# Side-chain preferences of a minibinder against a Moorena HicA-family toxin

The target is an addiction module toxin of the HicA family from Moorena, and the sequence used may represent one domain of the protein. Its site comprises a group of strands, the neighboring loops and part of a helix.

Target sequence: MSQLPSLTGREIIAALEKAGFTVARVRGSHHILIHDDGRRTVIPVHFRETRGQNLMRYAVVIEKGKNSYGAYVPDLPGCVAVAETLEDVKQLITEAVIFHLEGLKEDGLSAPESVSFCEYIEVA

Starting minibinder, 65 residues: PNYDEMMPTKKNMREELEEFIRKVKFKMEREAAKTLLEMLDKIGDDDEDVFQLLKRSFIQLIELQ

This is the structural model for those sequences.
């Protein structure tokens, strides 16, 4: 069991990308990264590396207003964020989801099932 | 009841949120309503789309009762 490292596979990949590596290939959980100088490495990426929580996906809807962005999560009633920029509202809604799920756990409730999906449909 | 028509302005929605916070018994619903109140106070009076987003989220919360 290798839970002692403070970084997930995803975080290691992000750091390697800052150092000039590029993900060249993905085989299952194995991400193969290559640098222009010829270095290569393989990083396994598993959702379980995120501190033992089961990761769920929740659809987020972001609406642009005149002076702000609002975000809400259809499957988590009351889970919202507002910010002046898209970048900030994305970060805030991520934190809001985590806080919401922690609040449910403190109340002895399980996370709601994720049943909402968002898609873009191209129209001619 | 038509909750959308009960909250035509930020002031009306703030009043409904404050009442909800006082009466709701479930901790998660109270904390969600407090967050909605914080977000409502962040937006300007001319952010109609975001106001409607917050109102829809509050209506979902009310309907969990």
């Amino acid at each position: 069991m290798s839970q002692l490292p403070s970084l997930t596979g995803r975080e290691i990949i992000a750091a390697l990308e800052k150092a000039g590596f590029t993900v060249a290939r993905v085989r299952g959980s194995h991400h193969i990264l290559i640098h222009d100088d010829g270095r290569r490495t393989v990083i396994p990426v598993h959702f379980r590396e995120t501190r033992g929580q089961n990761l769920m996906r929740y659809a987020v809807v972001i609406e642009k207003g005149k002076n702000s962005y609002g975000a809400y999560v259809p499957d988590l009633p009351g889970c919202v964020a507002v910010a002046e920029t898209l970048e900030d509202v994305k970060q805030l809604i991520t934190e809001a989801v985590i806080f919401h799920l922690e609040g449910l756990k403190e109340d002895g409730l399980s996370a709601p099932e994720s049943v909402s999906f968002c898609e873009y449909i191209e129209v001619a | 009841p038509n909750y959308d028509e009960m909250m035509p302005t930020k002031k009306n929605m703030r009043e409904e949120l404050e009442e909800f916070i006082r009466k709701v018994k479930f901790k998660m619903e109270r904390e969600a309503a407090k967050t909605l109140l914080e977000m409502l106070d962040k937006i300007g009076d001319d952010d109609e789309d975001v106001f409607q987003l917050l109102k829809r989220s509050f209506i979902q919360l009310i309907e969990l009762q």

All structures and binding effects are model predictions, and experiments might show otherwise. Each mutant is compared with the template, the best design up to that point. Swaps are always in the binder, and target residues are identified as such.

## The strand face and its flanking loop

With Q60Y, affinity for the target will probably decrease. Gln60, in binder helix 3, rests against target Pro77. The tyrosine mutant cannot be placed reliably, so a poor fit of the rigid ring beside this loop is only a possibility. The starting design remains the template.

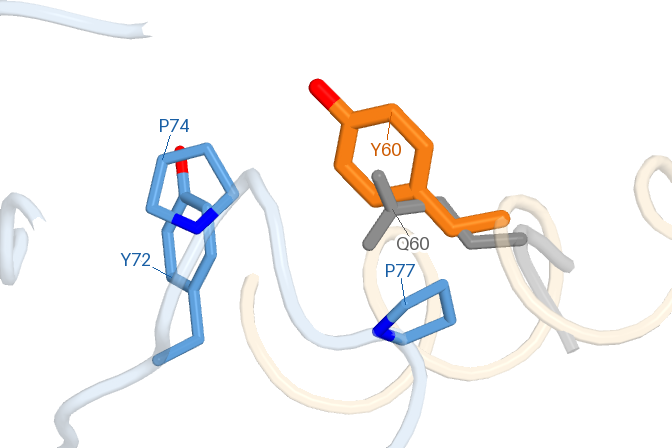
Q60Y near target Tyr72, Pro74 and Pro77, with the old side chain gray, the new one orange and target residues blue. Only one of the repeated predictions is pictured each time, with dashes for its possible hydrogen bonds; the discussion ignores those that don't recur across predictions.

L36I likely gives a better binder than the template. Leu36, in helix 2, lies against target Val80, whereas isoleucine only grazes target Gly78 and Val80. These lighter contacts do not explain the gain. L36I is carried forward.

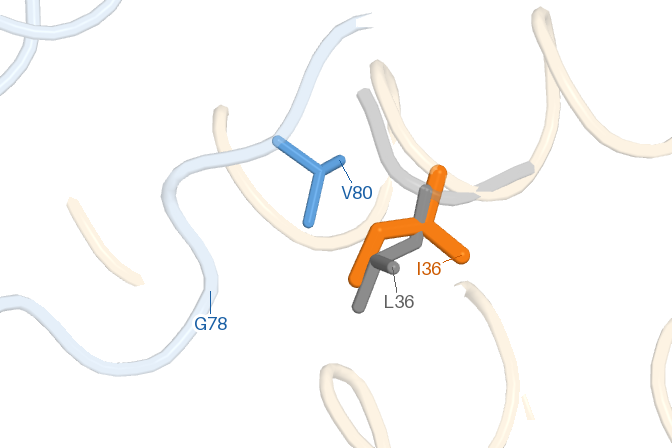
L36I beside target Gly78 and Val80.

Predicted binding of the L53N mutant is severely impaired. Leu53, in helix 3, covers target Glu63, Gly70, Ala71 and Tyr72 on the strands. The mutant has no dependable bound model, but a shorter, polar amide would presumably cover this surface poorly and be costly to bury. Leu53 stays.

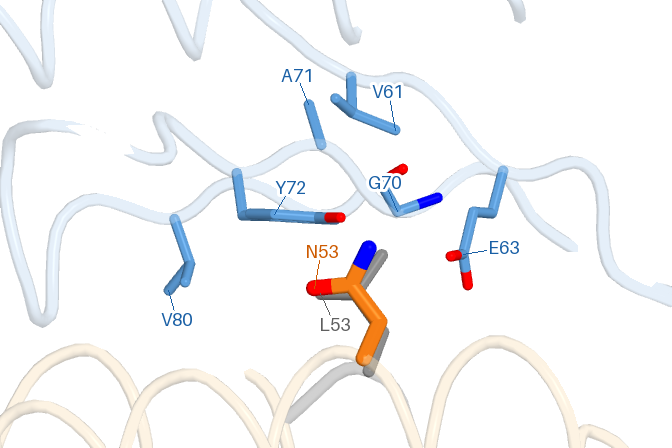
L53N with target Glu63, Gly70, Ala71, Tyr72 and Val80.

## The start of binder helix 2

Once E31G is made, the binder is expected to grip the target far more loosely than the template does. Glu31 has no persistent target contact, and the mutant's placement is uncertain, so contacts offer no explanation. Glycine may destabilize helix 2 by freeing its backbone. The swap is dropped.

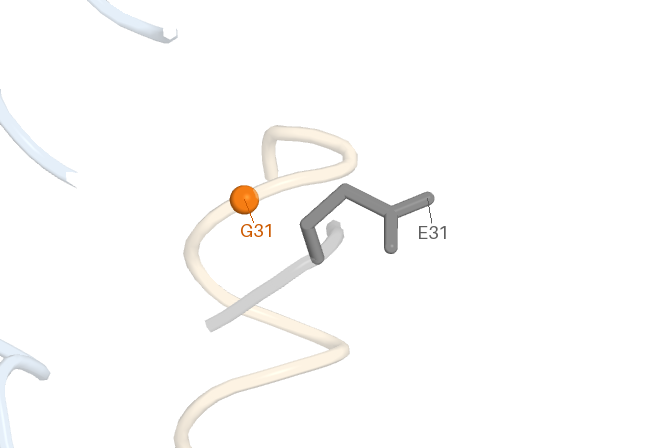
E31G overlaid on the template's pose, with no target residue near enough to draw.

With K27E, affinity will probably fall sharply. Lys27, in helix 2, forms a salt bridge with target Glu106 and a backbone hydrogen bond to target Asp107. Although the mutant complex is unresolved, a carboxylate facing these acidic residues would plausibly be repelled. Lys27 is retained.

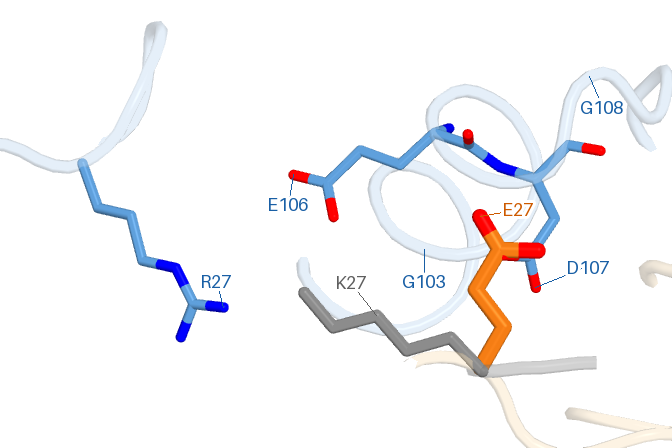
K27E overlaid on the template's pose, near target Gly103, Glu106 and Asp107.

## Along the target strands

L53F likely makes a poorer binder than the template. Phenylalanine keeps the leucine's contacts with target Gly70, Ala71 and Tyr72, but leaves target Glu63 for Val80 and Val82. Nearby, binder Asp49 engages target Gly65 and Lys66, while binder Asp46 loses its packing against that lysine and binder Asp47 loses hydrogen bonds to the backbone of target Lys66 and Asn67. Together with L53N, this suggests that position 53 favors a nonpolar side chain of moderate size. Leucine is kept.

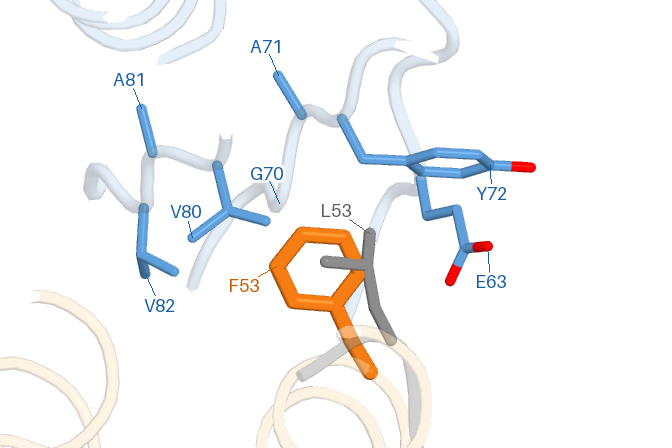
L53F among target Gly70, Ala71, Tyr72, Val80 and Val82.

Modelled binding of M39L+S57Q is greatly improved. In helix 2, Met39 contacts target Val80, Ala81 and Val82, and leucine keeps the latter two. In helix 3, Ser57 only brushes target Gly78, Cys79 and Val80, whereas glutamine lies against target Tyr72 and Val80 and hydrogen-bonds to the backbone of target Gly78. Binder Leu53 loses contact with target Ala81. Glutamine's longer reach, combining packing with a polar tip, may account for the gain, but neither swap is tested alone. Both enter the template.

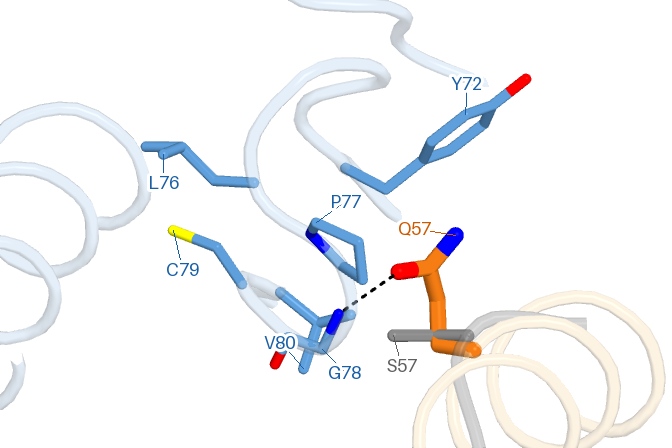
S57Q with target Tyr72, Gly78, Cys79 and Val80.

## The periphery of the interface and beyond

Once L64A is made, the binder is predicted to hold the target much more loosely. Leu64, at the end of helix 3, sits against target Pro77. No trustworthy arrangement emerges for the mutant, but alanine is probably too short to preserve this nonpolar contact with the proline ring. Leu64 stays.

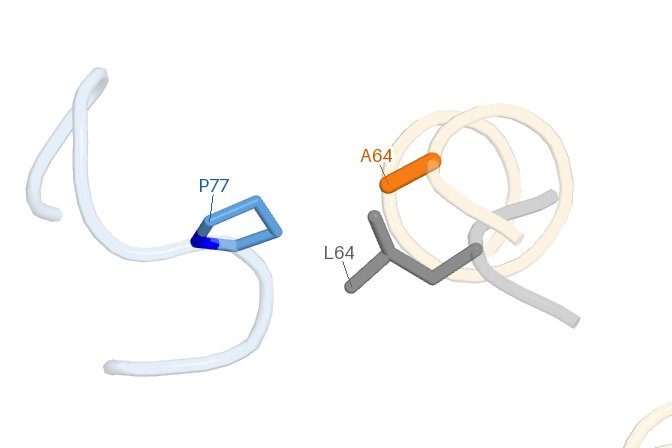
L64A beside target Pro77.

With F26L, affinity will probably decrease substantially. Phe26, in the loop before helix 2, leans on target Asp107. The mutant's binding geometry is uncertain. Since leucine is also hydrophobic, the ring's size or flatness may matter, either for this contact or for shaping the binder loop. Phe26 is kept.

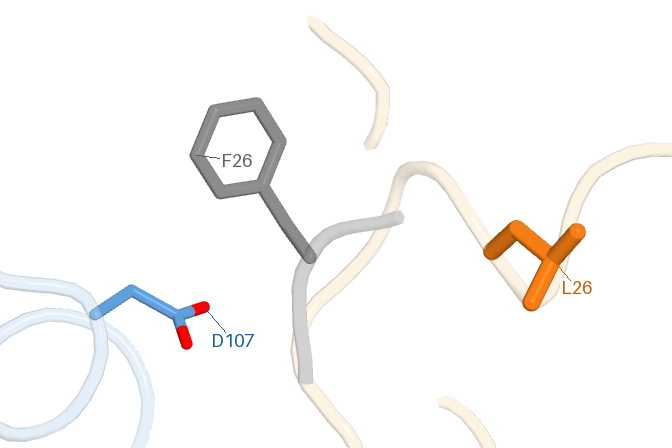
F26L overlaid on the template's pose, beside target Asp107.

K11A likely leaves the binder on par with the template. Neither lysine nor alanine makes lasting contact with the target from this helix 1 position, consistent with a side chain that contributes little to recognition. The swap is not adopted.

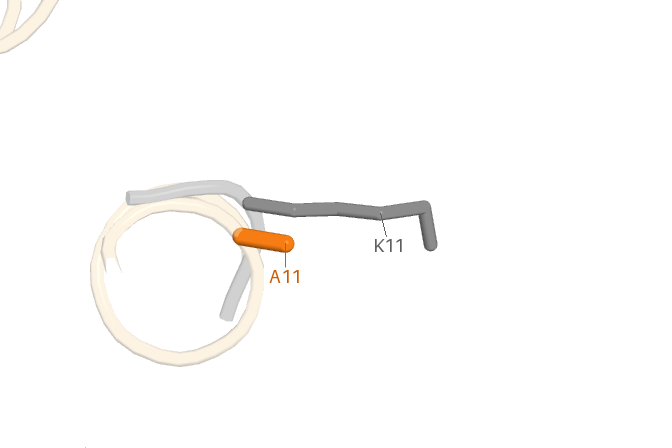
K11A, with no target residue within drawing range.

Computed binding of the D47Q mutant is essentially unchanged. Asp47, in the loop between helices 2 and 3, hydrogen-bonds to target Ser68 and to the backbone of target Lys66, Asn67 and Ser68. Glutamine merely skims that serine. Binder Asp46 also loses its packing and salt bridge with target Lys66, and binder Leu39 loses target Ala81, while binder Leu53 gains target Val80. The polar loop contacts may be worth little overall because water can replace them. The template keeps Asp47.

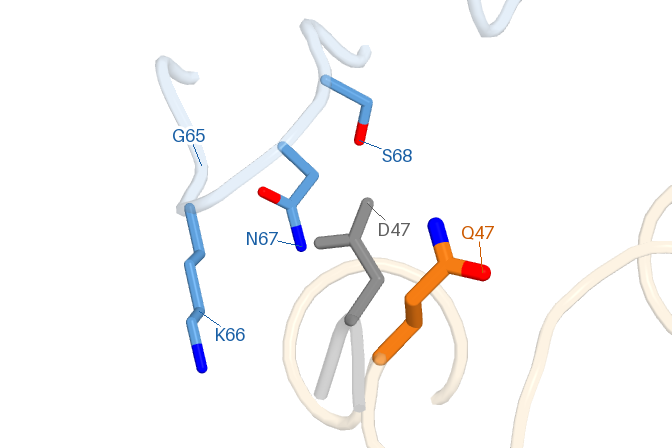
D47Q near target Gly65, Lys66, Asn67 and Ser68.

## Helices 2 and 3 across the center of the site

Once A32G+R56K is introduced, a far looser grip is expected. Ala32, in helix 2, contacts target Gly78, and Arg56, in helix 3, forms a salt bridge with target Glu63. The mutant cannot be positioned with confidence. Glycine removes a methyl group and may weaken the helix, while lysine keeps the charge but lacks arginine's reach and forked hydrogen-bonding group. Either swap could be responsible, and neither is kept.

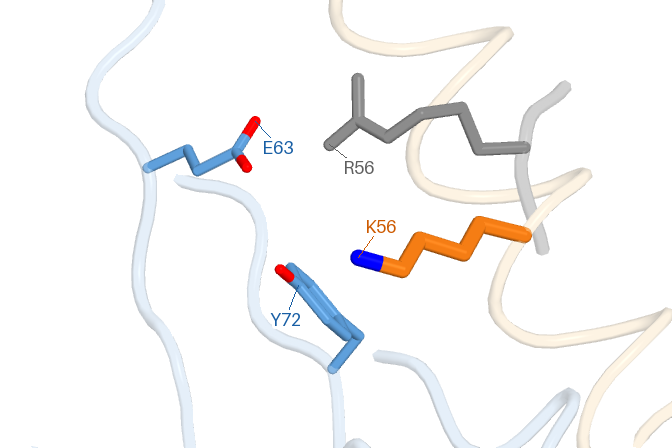
R56K overlaid on the template's pose, near target Glu63 and Tyr72.

With L39V, affinity will probably decline. Binder Leu39 touches target Ala81 and Val82, but valine reaches only Val82. Methionine and leucine both span more of this strand, suggesting that valine is too short, and its branching near the backbone also suits a helix less well. Leu39 remains.

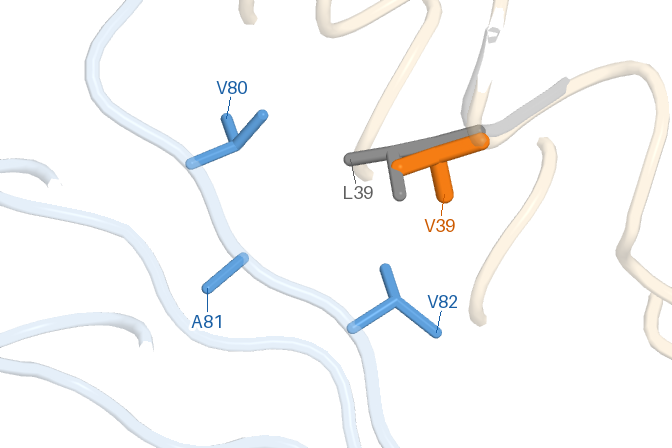
L39V beside target Val80, Ala81 and Val82.

E29P+T35N likely yields a better binder than the template. Both positions lie in helix 2. Glu29 has no stable target contact, and proline lightly touches target Asp107. Thr35 scarcely reaches target Val80, whereas asparagine hydrogen-bonds to its backbone. Binder Lys27 gains packing against target Glu106, and binder Ala32 loses target Gly78. The amide may satisfy an exposed strand backbone group, and proline may stiffen the start of the helix, but their contributions cannot be separated. Both are carried forward.

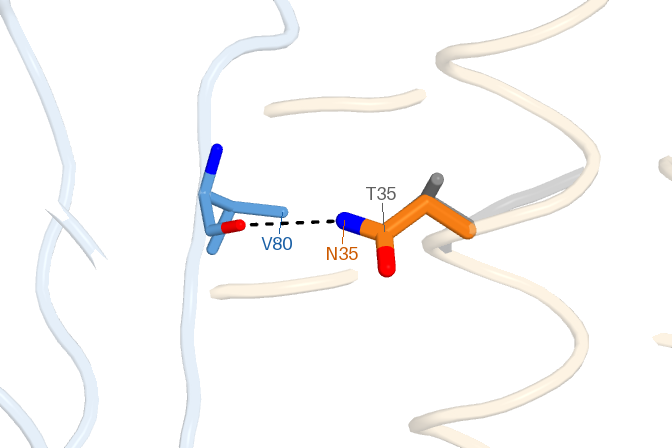
T35N beside target Val80.

Predicted binding of the V50A mutant is improved. Valine and alanine both contact target Val82 from helix 3, and the differences appear nearby. Binder Asp47 gains packing against target Asn67, and binder Asp49 meets target Gly65 and hydrogen-bonds to the backbone of target Lys66. Binder Asp46 gives up its contacts with target Lys66 and Asn67, including the salt bridge. The smaller side chain may let this end of the helix settle closer, although similar Asp49 contacts in L53F show that they do not ensure a gain. Ala50 joins the template.

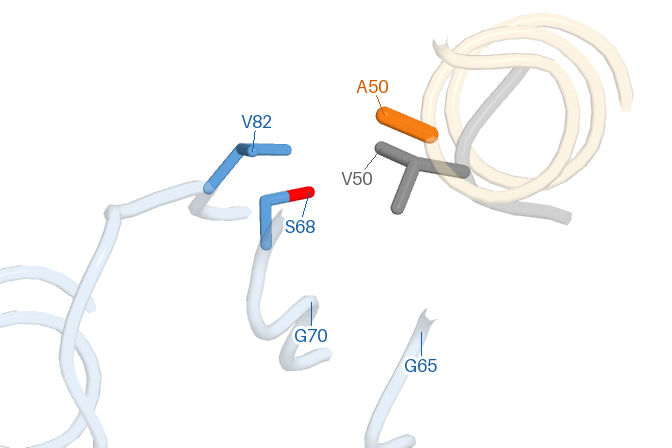
V50A with target Gly65, Ser68, Gly70 and Val82.

Once I36L+Q57F is made, the modelled grip is far weaker than the template's. Binder Ile36 now rests on target Val80, while binder Gln57 contacts target Tyr72, Gly78 and Val80 and hydrogen-bonds to that glycine's backbone. The mutant gives no reliable complex. I36L reverses a favorable swap, and phenylalanine adds bulk while being unable to form the hydrogen bond, so both may contribute. Neither is retained.

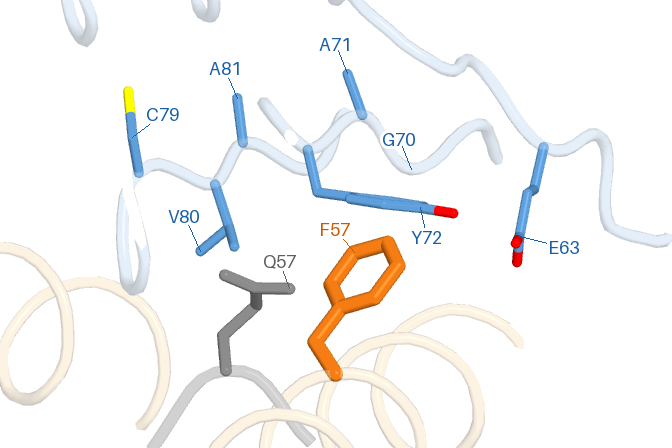
Q57F near target Glu63, Tyr72, Cys79 and Val80.

With Q60W+L61S, affinity will probably drop steeply. In helix 3, Gln60 contacts target Pro77 and Leu61 contacts target Gly78. Tryptophan instead lies against target Glu63 and Tyr72, while serine touches target Tyr72 and hydrogen-bonds to the backbone of target Gly78. The binder shifts: its Pro29 meets target His100, Gly103 and Leu104, but its Phe26 leaves target Asp107, and its Lys27 loses both packing and salt bridge with target Glu106. The new contacts apparently fail to offset these losses, though neither swap can be singled out. The template is unchanged.

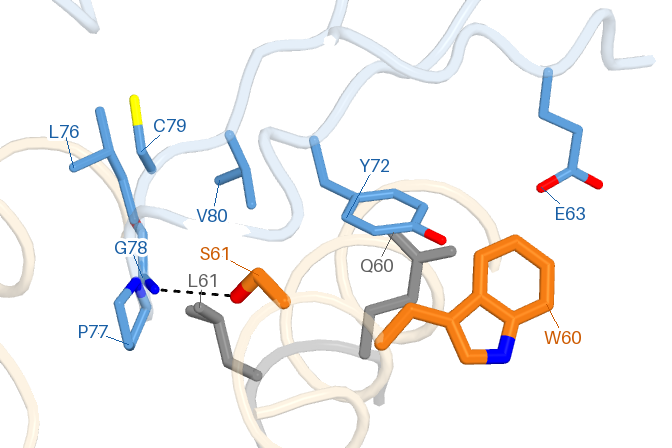
Q60W+L61S near target Glu63, Tyr72, Pro77 and Gly78, with the old binder overlaid on the new pose.

## The complete interface

The best design carries E29P+T35N+L36I+M39L+V50A+S57Q. It is predicted to bind far better than the starting design, and its interface is modelled with confidence.

Final sequence: PNYDEMMPTKKNMREELEEFIRKVKFKMPREAAKNILELLDKIGDDDEDAFQLLKRQFIQLIELQ

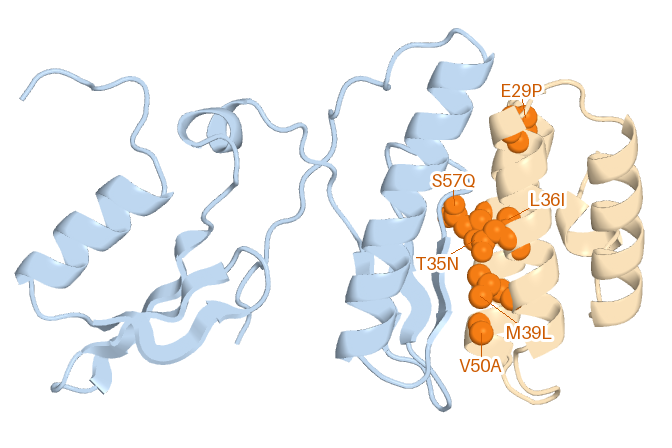
The final complex, with the target pale blue, the binder pale orange and side chains that differ from the start as orange spheres.

The predictions favor closely sized aliphatic side chains over the target strands: Ile36, Leu39, Ala50 and Leu53, alongside the unvaried Leu54, cover the surface around target Tyr72, Val80 and Val82. The binder amides Asn35 and Gln57, each introduced with a second swap, reach the backbone of target Val80 and Gly78, respectively. At the target helix, the preferred binder presents aromatic Phe26 and positive Lys27, with the unvaried Met28 against target His100 and Leu104. It also keeps Arg56 opposite target Glu63, Leu61 against target Gly78, and Gln60 and Leu64 against target Pro77.

The predictions disfavor a negative charge at binder position 27, glycine in helix 2, asparagine or phenylalanine at 53, and the smaller side chains tried at 26 and 64, as well as valine at 39. Every mutant with an aromatic ring at 57 or 60 also fares worse, although only Q60Y is tested alone. Alanine at 11 and glutamine at 47 are tolerated without predicted benefit.